# Substitutions in a nanobody against nitrilotriacetate monooxygenase

The nanobody covers a surface of nitrilotriacetate monooxygenase from Robiginitomaculum sp. where a polar loop runs into a short, largely nonpolar helical stretch beside exposed β-strands. All structures and binding outcomes described here come from computation, not measurement.

Target sequence: MNTTSFDKAEFRKTLGQFATGVTVITTLDGAGARVGITANSFNSLSMEPPLILWSLRNSAYSLPAFAQAEFFNVHILGLGQHELSKCFARRHTDKFGGIETSKGLGGTPVLPEHAALLECKTAHHYAGGDHVIIVGEVIKYSRKDMAPLVIHAGQYTRIND

Starting nanobody: QVQLVESGGGLVQAGGSLRLSCTASGRTSSIVNTAWFRQAPGKERDRVSAISSVSDDTWYHDSVKGRFTISRDNAKNTVYLQMNSLKPEDTAVYYCAALAFIGSRGTRLKEYWGQGTQVTVSS

Predicted starting complex, target first:
Amino acid sequence: MNTTSFDKAEFRKTLGQFATGVTVITTLDGAGARVGITANSFNSLSMEPPLILWSLRNSAYSLPAFAQAEFFNVHILGLGQHELSKCFARRHTDKFGGIETSKGLGGTPVLPEHAALLECKTAHHYAGGDHVIIVGEVIKYSRKDMAPLVIHAGQYTRIND
Amino acid sequence: QVQLVESGGGLVQAGGSLRLSCTASGRTSSIVNTAWFRQAPGKERDRVSAISSVSDDTWYHDSVKGRFTISRDNAKNTVYLQMNSLKPEDTAVYYCAALAFIGSRGTRLKEYWGQGTQVTVSS
């Protein structure tokens, strides 16, 4: 059946066929408070210079913080971290309650557990329709021997061997 | 490069309504969102609501969901906050803020603020 109308729900399901990892991205706001948000729009961009990108909805609570941020941290989540992912996906006011963080570049919060960490300097912002594209230059990186958390078709899952 | 002017504040009794307006001038096509914040005496400034400049996407703080509605009129470069069922705890200075790209090739966002408008809700 061919349709000429755009169906947002069906479009979202279609995009969901592309399996992604899960990230939590953190920074400090202008008052020095910790900010974080779950994102599955992360992708690599360039090797020289080393760049990554992700995107954030124009209406997102955290956009002002990321708009002014000099540095931000990308945490690639591992298996067993789906509750952390859910916590940072919600719009609640205190996402860092009960979480001890260490300090990354510029004093930005680093979460204690992750499959990989990319510490980034903000390079550019670009308009992307109802999102802002955020480009970061990777200054420091690390990884752990940890299987990644995966999203496919709107569900948390894992890689099967 | 963006100027914001709020209006519509005032004194209202609990249960009443007010509509705040935020009119933008300057490089308004560079705005990606407009938001309302409020600051009560002795408290930090809190985000109340936000609206995308290009879609119907909105955000509301939990304390105002179902009572406040953000909207925009692009022809007038104006964003509105319709505040219904007002409570004494809604008393604050309300600020309009916009995030906008700097320059013609814009690779960075900047936040612009209005002067604020007082809302006082009496019991």
């Amino acid at each position: 059946m061919n349709t000429t109308s755009f169906d947002k729900a069906e479009f979202r399901k279609t995009l969901g066929q592309f399996a992604t990892g899960v990230t939590v991205i953190t920074t400090l706001d202008g008052a020095g408070a910790r900010v974080g948000i779950t994102a599955n729009s992360f992708n690599s961009l360039s090797m020289e210079p080393p760049l990554i990108l992700w995107s954030l909805r124009n209406s997102a609570y955290s956009l002002p913080a990321f708009a002014q941020a000099e540095f931000f941290n990308v945490h690639i989540l591992g298996l067993g971290q789906h509750e952390l992912s859910k916590c940072f996906a919600r719009r609640h006011t205190d996402k860092f309650g009960g979480i001890e963080t260490s300090k990354g570049l510029g004093g930005t919060p680093v979460l204690p557990e992750h499959a990989a960490l990319l510490e980034c300097k903000t390079a550019h912002h670009y308009a992307g329709g109802d999102h802002v594209i955020i480009v970061g230059e990777v200054i420091k990186y690390s990884r752990k021997d940890m299987a990644p958390l995966v999203i496919h078709a709107g569900q948390y899952t894992r890689i099967n061997d | 490069q963006v100027q914001l002017v709020e209006s519509g504040g005032g004194l209202v009794q609990a249960g009443g309504s007010l509509r705040l307006s935020c009119t933008a001038s300057g490089r308004t096509s560079s705005i990606v969102n407009t938001a309302w914040f409020r600051q009560a005496p002795g408290k930090e400034r809190d985000r109340v609501s936000a609206i995308s400049s290009v879609s119907d996407d909105t955000w509301y703080h939990d304390s105002v969901k179902g009572r406040f509605t953000i909207s925009r009129d692009n022809a007038k470069n104006t964003v509105y906050l319709q505040m219904n069922s007002l409570k004494p705890e809604d008393t604050a200075v309300y600020y309009c803020a916009a995030l906008a790209f700097i320059g013609s090739r814009g690779t960075r966002l900047k936040e612009y603020w209005g002067q604020g408008t007082q809302v006082t809700v009496s019991s």

Numbering is sequential along each chain. The binder's CDR2 meets the target's Arg57, Asn58 and Ser59, while CDR3 covers target Leu63, Pro64 and Ala67 and the strand around His125. Each mutant is built on and compared with the working design, the best sequence so far. Substitutions are always in the binder.

## Val54Ile, Arg108Gly and Leu109Ser

Val54 rests against target Asp130, and Arg108 hydrogen-bonds to the backbone of target Thr122. Leu109 touches target Ala67, His125 and Val132, and its backbone bonds to His125. Predicted binding is much weaker, and the mutant cannot be placed reliably. Removing two large neighboring side chains may undermine CDR3's hold on the strand.

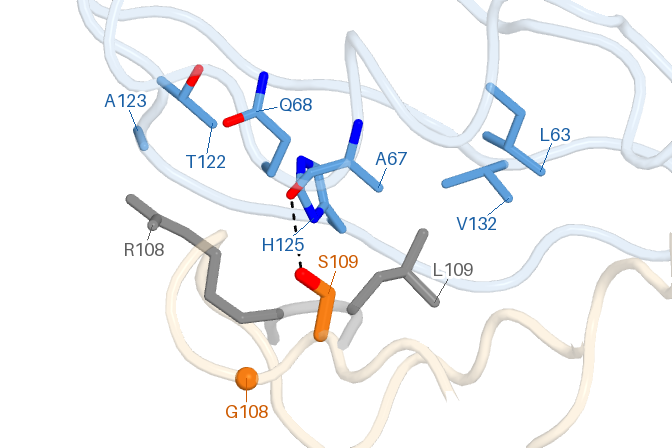
Leu109Ser and Arg108Gly near target Ala67, Thr122, His125 and Val132, with old side chains gray, new ones orange and target residues blue. Here and below, any dashes link polar atoms that lie close in one sampled model; the description keeps to bonds found in a majority of the models.

## Val54Asn, Thr58Glu and Leu109Ser

Val54 and Leu109 start with the same contacts, and Thr58 grazes target Ser59. This mutant falls far behind in the prediction, again without a dependable binding geometry. The shared Leu109Ser is a plausible cause, since serine cannot cover a nonpolar patch as leucine does, but it is not tested alone.

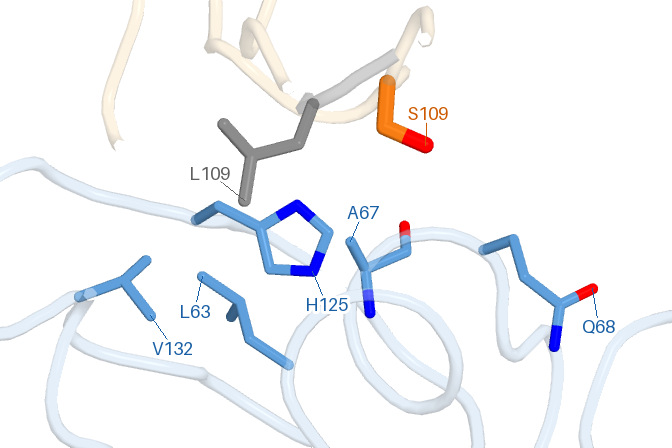
Leu109Ser near target Ala67, His125 and Val132.

## Ser30Gly, Ser55Gly and Asp56Gln

Ser55 brushes target Asp130, while Ser30 and Asp56 have no lasting contact. Predicted binding is improved, and the mutant becomes the working design. None of the new residues engages the target steadily. Binder Val54 shifts from target Asp130 to Gly129, Ser52 settles against target Asn58, and Arg47 bonds to the backbone of target Ser59. Greater loop freedom or less negative charge near Asp130 may contribute.

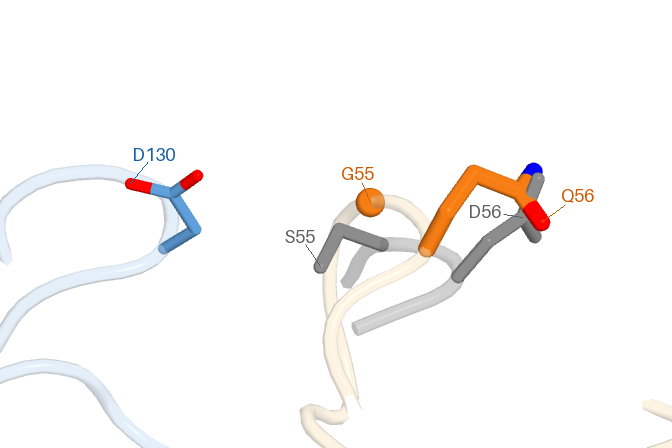
Ser55Gly and Asp56Gln with target Asp130.

## Ala50Leu, Trp59Ile and Phe101Arg

Ala50 lies at the edge of contact with target Ser59. Trp59 covers target Ser59, Tyr61 and Arg91, bonding to the Arg91 backbone, and Phe101 lies against target His125, Tyr126 and Ala127. The result is a large predicted loss. No trustworthy complex emerges, perhaps because aromatic rings are removed from both sides of the site.

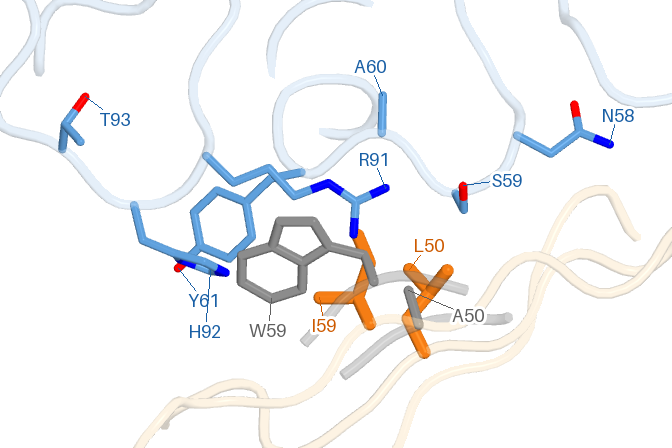
Trp59Ile and Ala50Leu near target Ser59, Tyr61 and Arg91.

## Phe101Tyr

Here a hydroxyl is added to the ring that covers target His125, Tyr126 and Ala127. The substitution is predicted to destabilize the complex. Tyrosine keeps all these contacts and adds hydrogen bonds to the backbone of Tyr126 and Ala127, so contacts alone do not explain the loss. The new bonds may fail to repay the cost of stripping water from the hydroxyl.

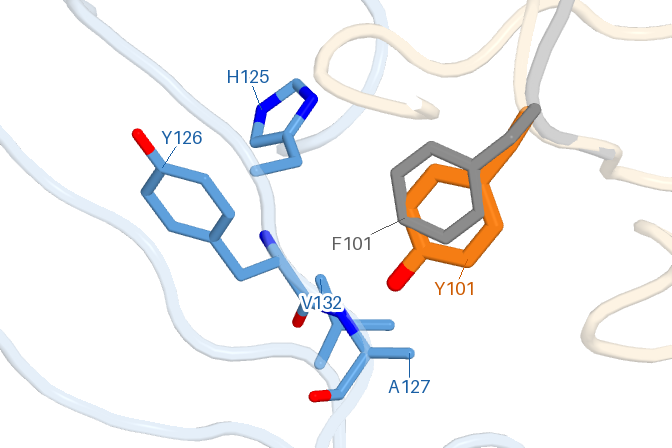
Phe101Tyr beside target His125, Tyr126 and Ala127.

## Arg105Ser

Arg105, in CDR3, has no persistent partner on the target. Predicted binding is essentially unchanged, and the substitution is not kept. Serine is equally unengaged, although binder Asp62 gains a hydrogen bond to target His92. The long cationic side chain appears dispensable.

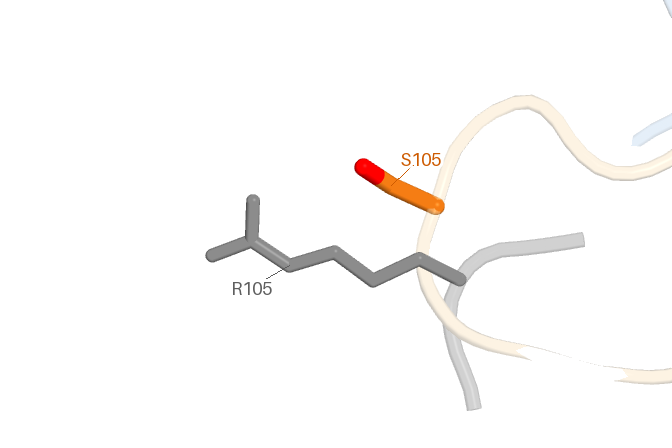
Arg105Ser, with no target residue near enough to draw.

## Thr58Ile, Leu99Arg and Arg108Phe

The backbone of Thr58 bonds to target Arg91, and Leu99 sits against target Leu63 and Pro64. Arg108 lies along target Thr122 and His125, bonding to the Thr122 backbone. Predicted binding is sharply reduced, leaving the binder's position uncertain. A charge pressed against the nonpolar helix is a likely liability, though either other substitution could contribute.

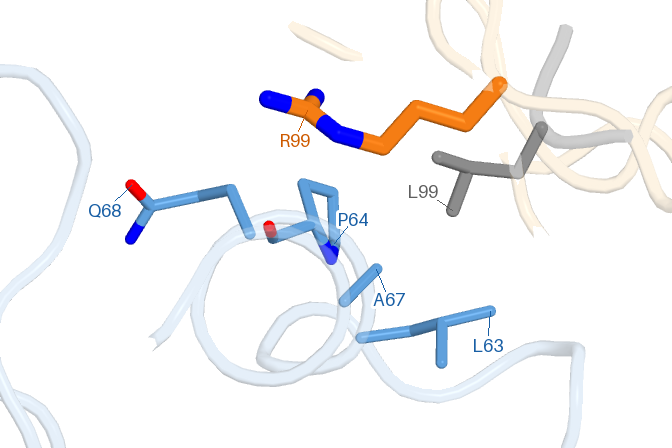
Leu99Arg near target Leu63, Pro64 and Ala67.

## Asp57Lys, Thr58Pro and Glu111Pro

Binder Asp57 forms a salt bridge with target Arg57 and a hydrogen bond with Ser59. Thr58 bonds through its backbone to target Arg91, and Glu111 skims target Pro64. The combination is predicted to destabilize the complex greatly. Lysine makes only a backbone bond to Ser59, and neither proline holds a contact. Reversing the charge beside target arginines probably hurts, and proline lacks a backbone NH to donate.

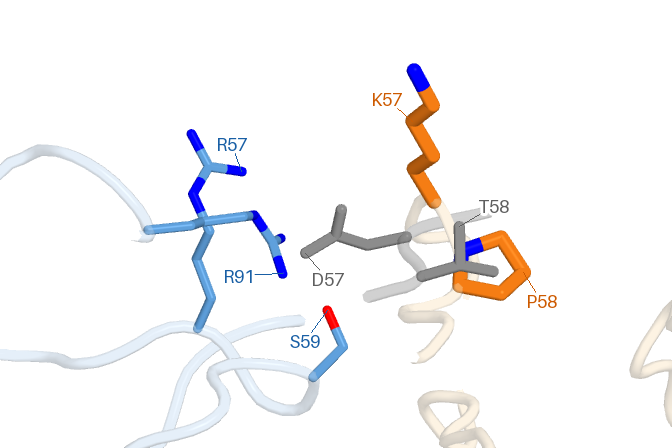
Asp57Lys and Thr58Pro near target Arg57, Ser59 and Arg91.

## Leu99Phe, Arg108Ser and Leu109Gln

Leu99 contacts target Leu63 and Pro64, Arg108 contacts target Thr122 and His125, and Leu109 spans target Ala67 and Val132 while bonding to His125. The mutant comes out far behind in the prediction. Phe99 keeps the helix contacts and reaches Ala67, but Ser108 disengages and Gln109 touches target Gln68 instead, losing the His125 bond. CDR3 appears to slip from its place along the strand.

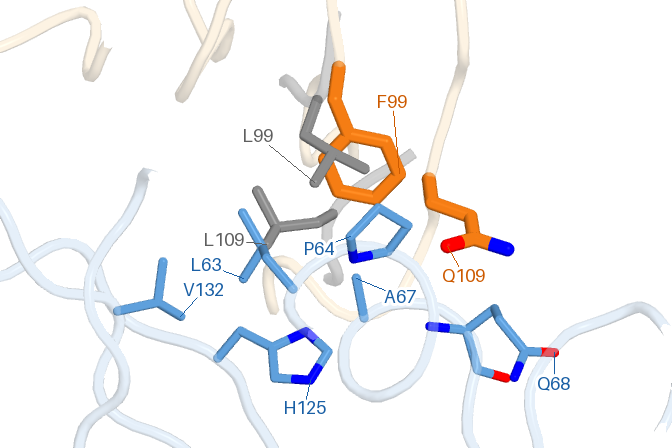
Leu109Gln and Leu99Phe near target Leu63, Pro64, Ala67, Gln68, His125 and Val132.

## Ala50Gly, Ser52Asp and Leu109Arg

Ala50 is marginally in contact with target Ser59, Ser52 hydrogen-bonds to target Asn58, and Leu109 occupies its site by target Ala67, His125 and Val132. A large predicted loss follows, with no well-defined complex. Arginine seems poorly suited to leucine's nonpolar site, and aspartate may disturb the pairing with Asn58.

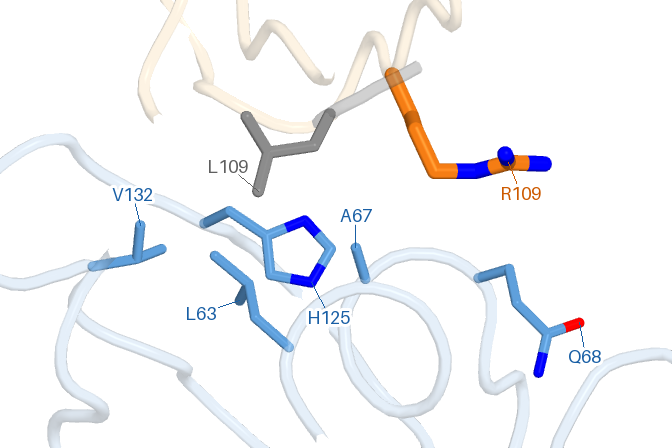
Leu109Arg near target Ala67, His125 and Val132.

## Ile102Ser, Gly103Ser and Arg105Ser

None of these CDR3 residues touches the target consistently. Predicted binding is stronger, and all three serines enter the working design. They make no steady contacts either. Elsewhere, binder Asp57 draws against target Ser59, while Arg47 loses its bond to that residue. Small polar residues may suit this stretch of loop, but the contacts offer no clear explanation. Since Arg105Ser alone was neutral, the gain probably involves at least one of the others.

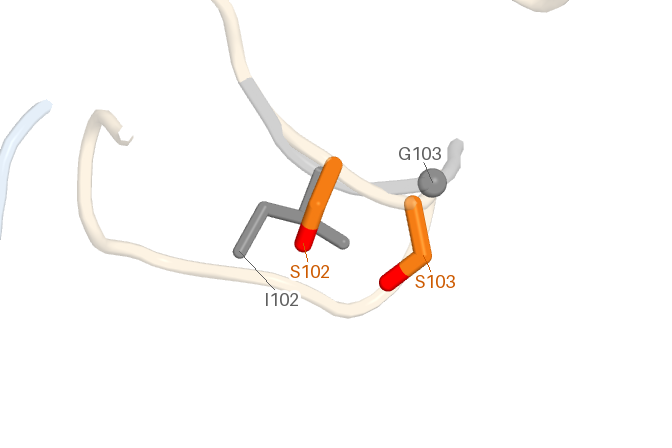
Ile102Ser and Gly103Ser, with no target residue within drawing range.

## Leu99Ala

Leu99 now touches target Leu63, Pro64 and Ala67. With alanine in its place, predicted binding is reduced. The methyl group only just reaches Leu63, and binder Val32 loses contact with target Asn58. This isolated substitution suggests that leucine supplies useful nonpolar bulk against the helix.

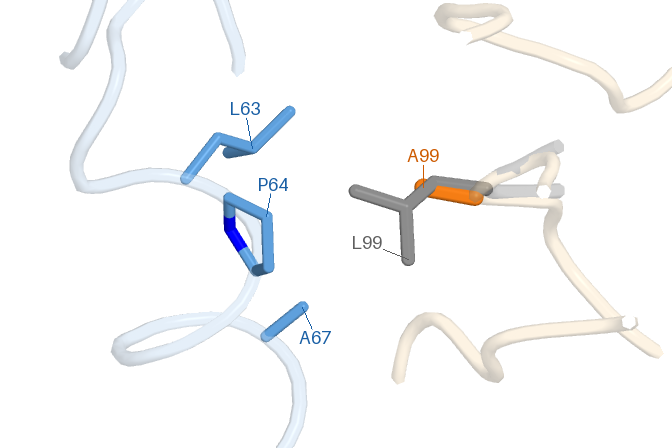
Leu99Ala beside target Leu63, Pro64 and Ala67.

## Trp59Thr, Leu99Met and Leu109Thr

Trp59 covers target Ser59, Tyr61 and Arg91, Leu99 meets the target helix, and Leu109 touches target Ala67, His125 and Val132. Predicted binding is far weaker. Thr59 bonds to the Ser59 backbone but loses Tyr61 and Arg91, and Met99 loses Leu63. Thr109 adds a hydrogen bond to His125 while giving up Ala67 and Val132. The new polar bonds apparently cannot replace the lost packing.

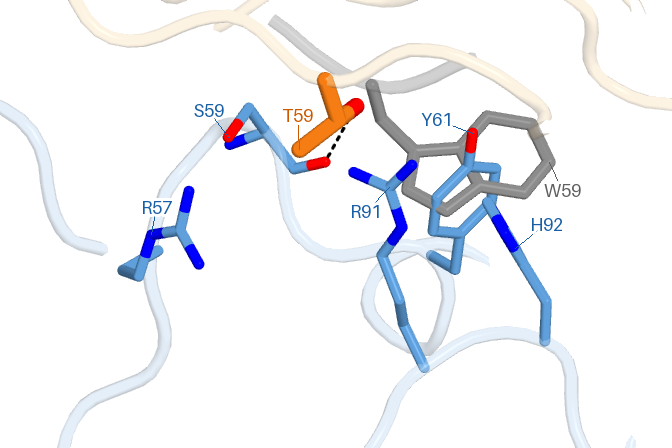
Trp59Thr near target Ser59, Tyr61 and Arg91.

## Gly106Pro

Gly106 has no stable target contact and immediately precedes binder Thr107, which pairs with the backbone of target His125. The substitution yields a predicted gain and is carried forward. Proline itself stays clear of the target, but Thr107 gains contact with target Tyr126. Restricting the backbone may hold CDR3 in a shape that fits the strand.

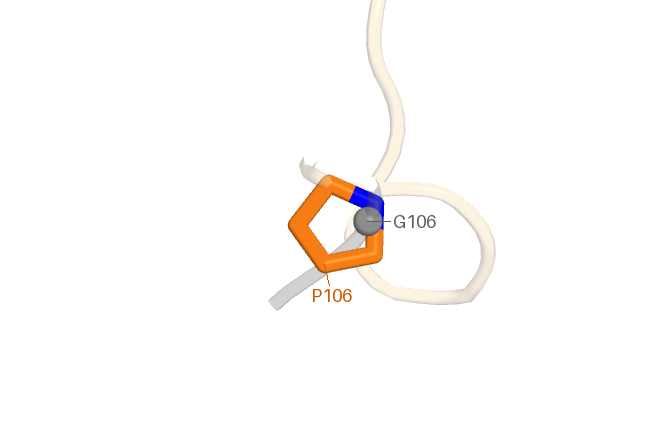
Gly106Pro, with no target residue close enough to show.

## Gln56Asn, Thr58Ser and Phe101Gln

Gln56 lightly touches target Lys8, Thr58 bonds through its backbone to target Arg91, and Phe101 covers target His125 through Ala127. This mutant comes out behind in the prediction. Asn56 has no steady partner, Ser58 loses the bond, and Gln101 only skims the strand. Together with the tyrosine result, this suggests a preference for a wholly nonpolar ring at 101, although the CDR2 substitutions may share responsibility.

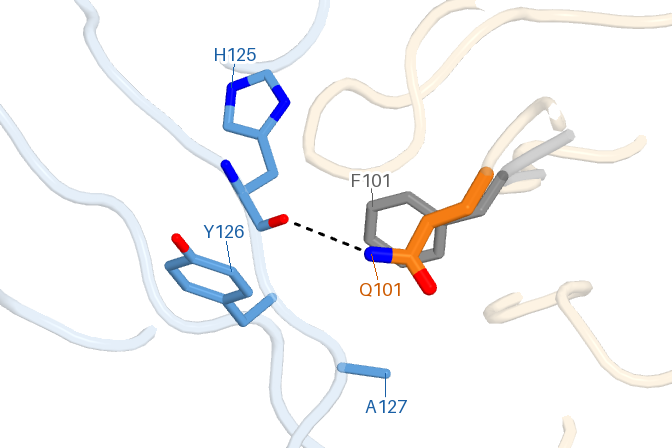
Phe101Gln beside target His125, Tyr126 and Ala127.

## Ser52Asn, Val54Ile and Asp57Leu

Ser52 hydrogen-bonds to target Asn58, and Val54 touches target Gly129. Binder Asp57 now forms salt bridges with target Arg57 and Arg91 and bonds to Ser59. Predicted binding is greatly reduced. Ile54 preserves its contact, but Asn52 and Leu57 merely rest against Asn58 and Arg57, and binder Trp59 loses its bond to the Arg91 backbone. Dismantling this polar network is the likely cause.

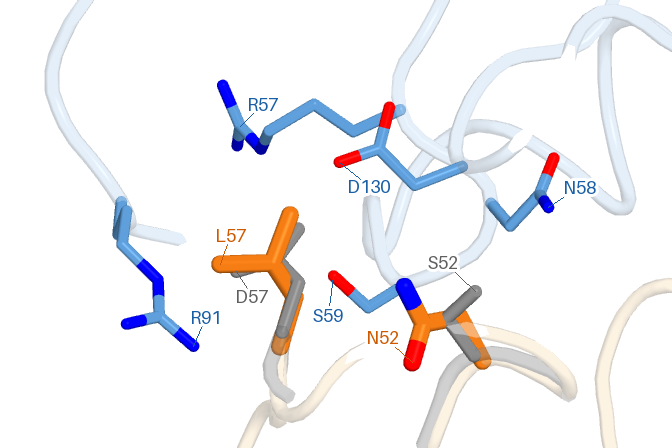
Asp57Leu and Ser52Asn near target Arg57, Asn58, Ser59 and Arg91.

## What the target asks of a binder

The best design overall carries Ser30Gly, Ser55Gly, Asp56Gln, Ile102Ser, Gly103Ser, Arg105Ser and Gly106Pro. Its interface is modelled with confidence, and its predicted binding is much stronger than that of the starting nanobody.

Final sequence: QVQLVESGGGLVQAGGSLRLSCTASGRTSGIVNTAWFRQAPGKERDRVSAISSVGQDTWYHDSVKGRFTISRDNAKNTVYLQMNSLKPEDTAVYYCAALAFSSSSPTRLKEYWGQGTQVTVSS

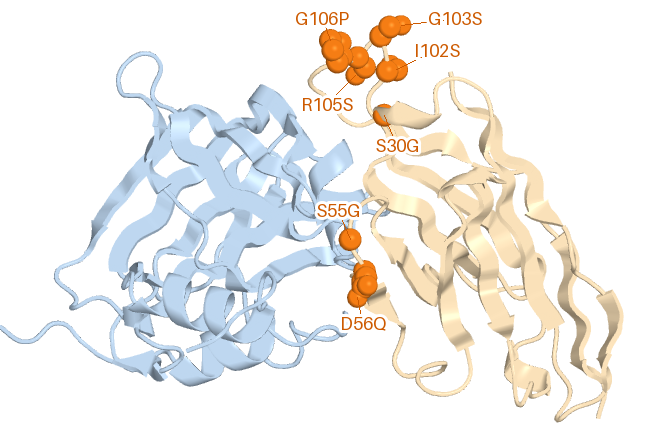
The final complex, with the target pale blue, the binder pale orange and side chains that differ from the start as orange spheres.

The predictions favor leucine at binder position 99, against target Leu63, Pro64 and Ala67, and phenylalanine at 101, against target His125 through Ala127. Single substitutions support both. They also favor retaining Leu109 by target Ala67 and Val132, Arg108 along the strand, and Trp59 over target Tyr61. At the polar loop, they favor a small hydrogen-bonding serine at binder 52 for target Asn58, and an acidic residue at binder 57 for target Arg57 and Arg91. These latter preferences rest on combined substitutions and are less certain.

The predicted gains arise at positions with little or no direct contact, including a proline just before the strand-pairing Thr107. The predictions favor adjusting such loop positions while avoiding shortened or polar side chains at the nonpolar anchors, loss of the negative charge at 57, and hydrogen bonds gained at the expense of packing.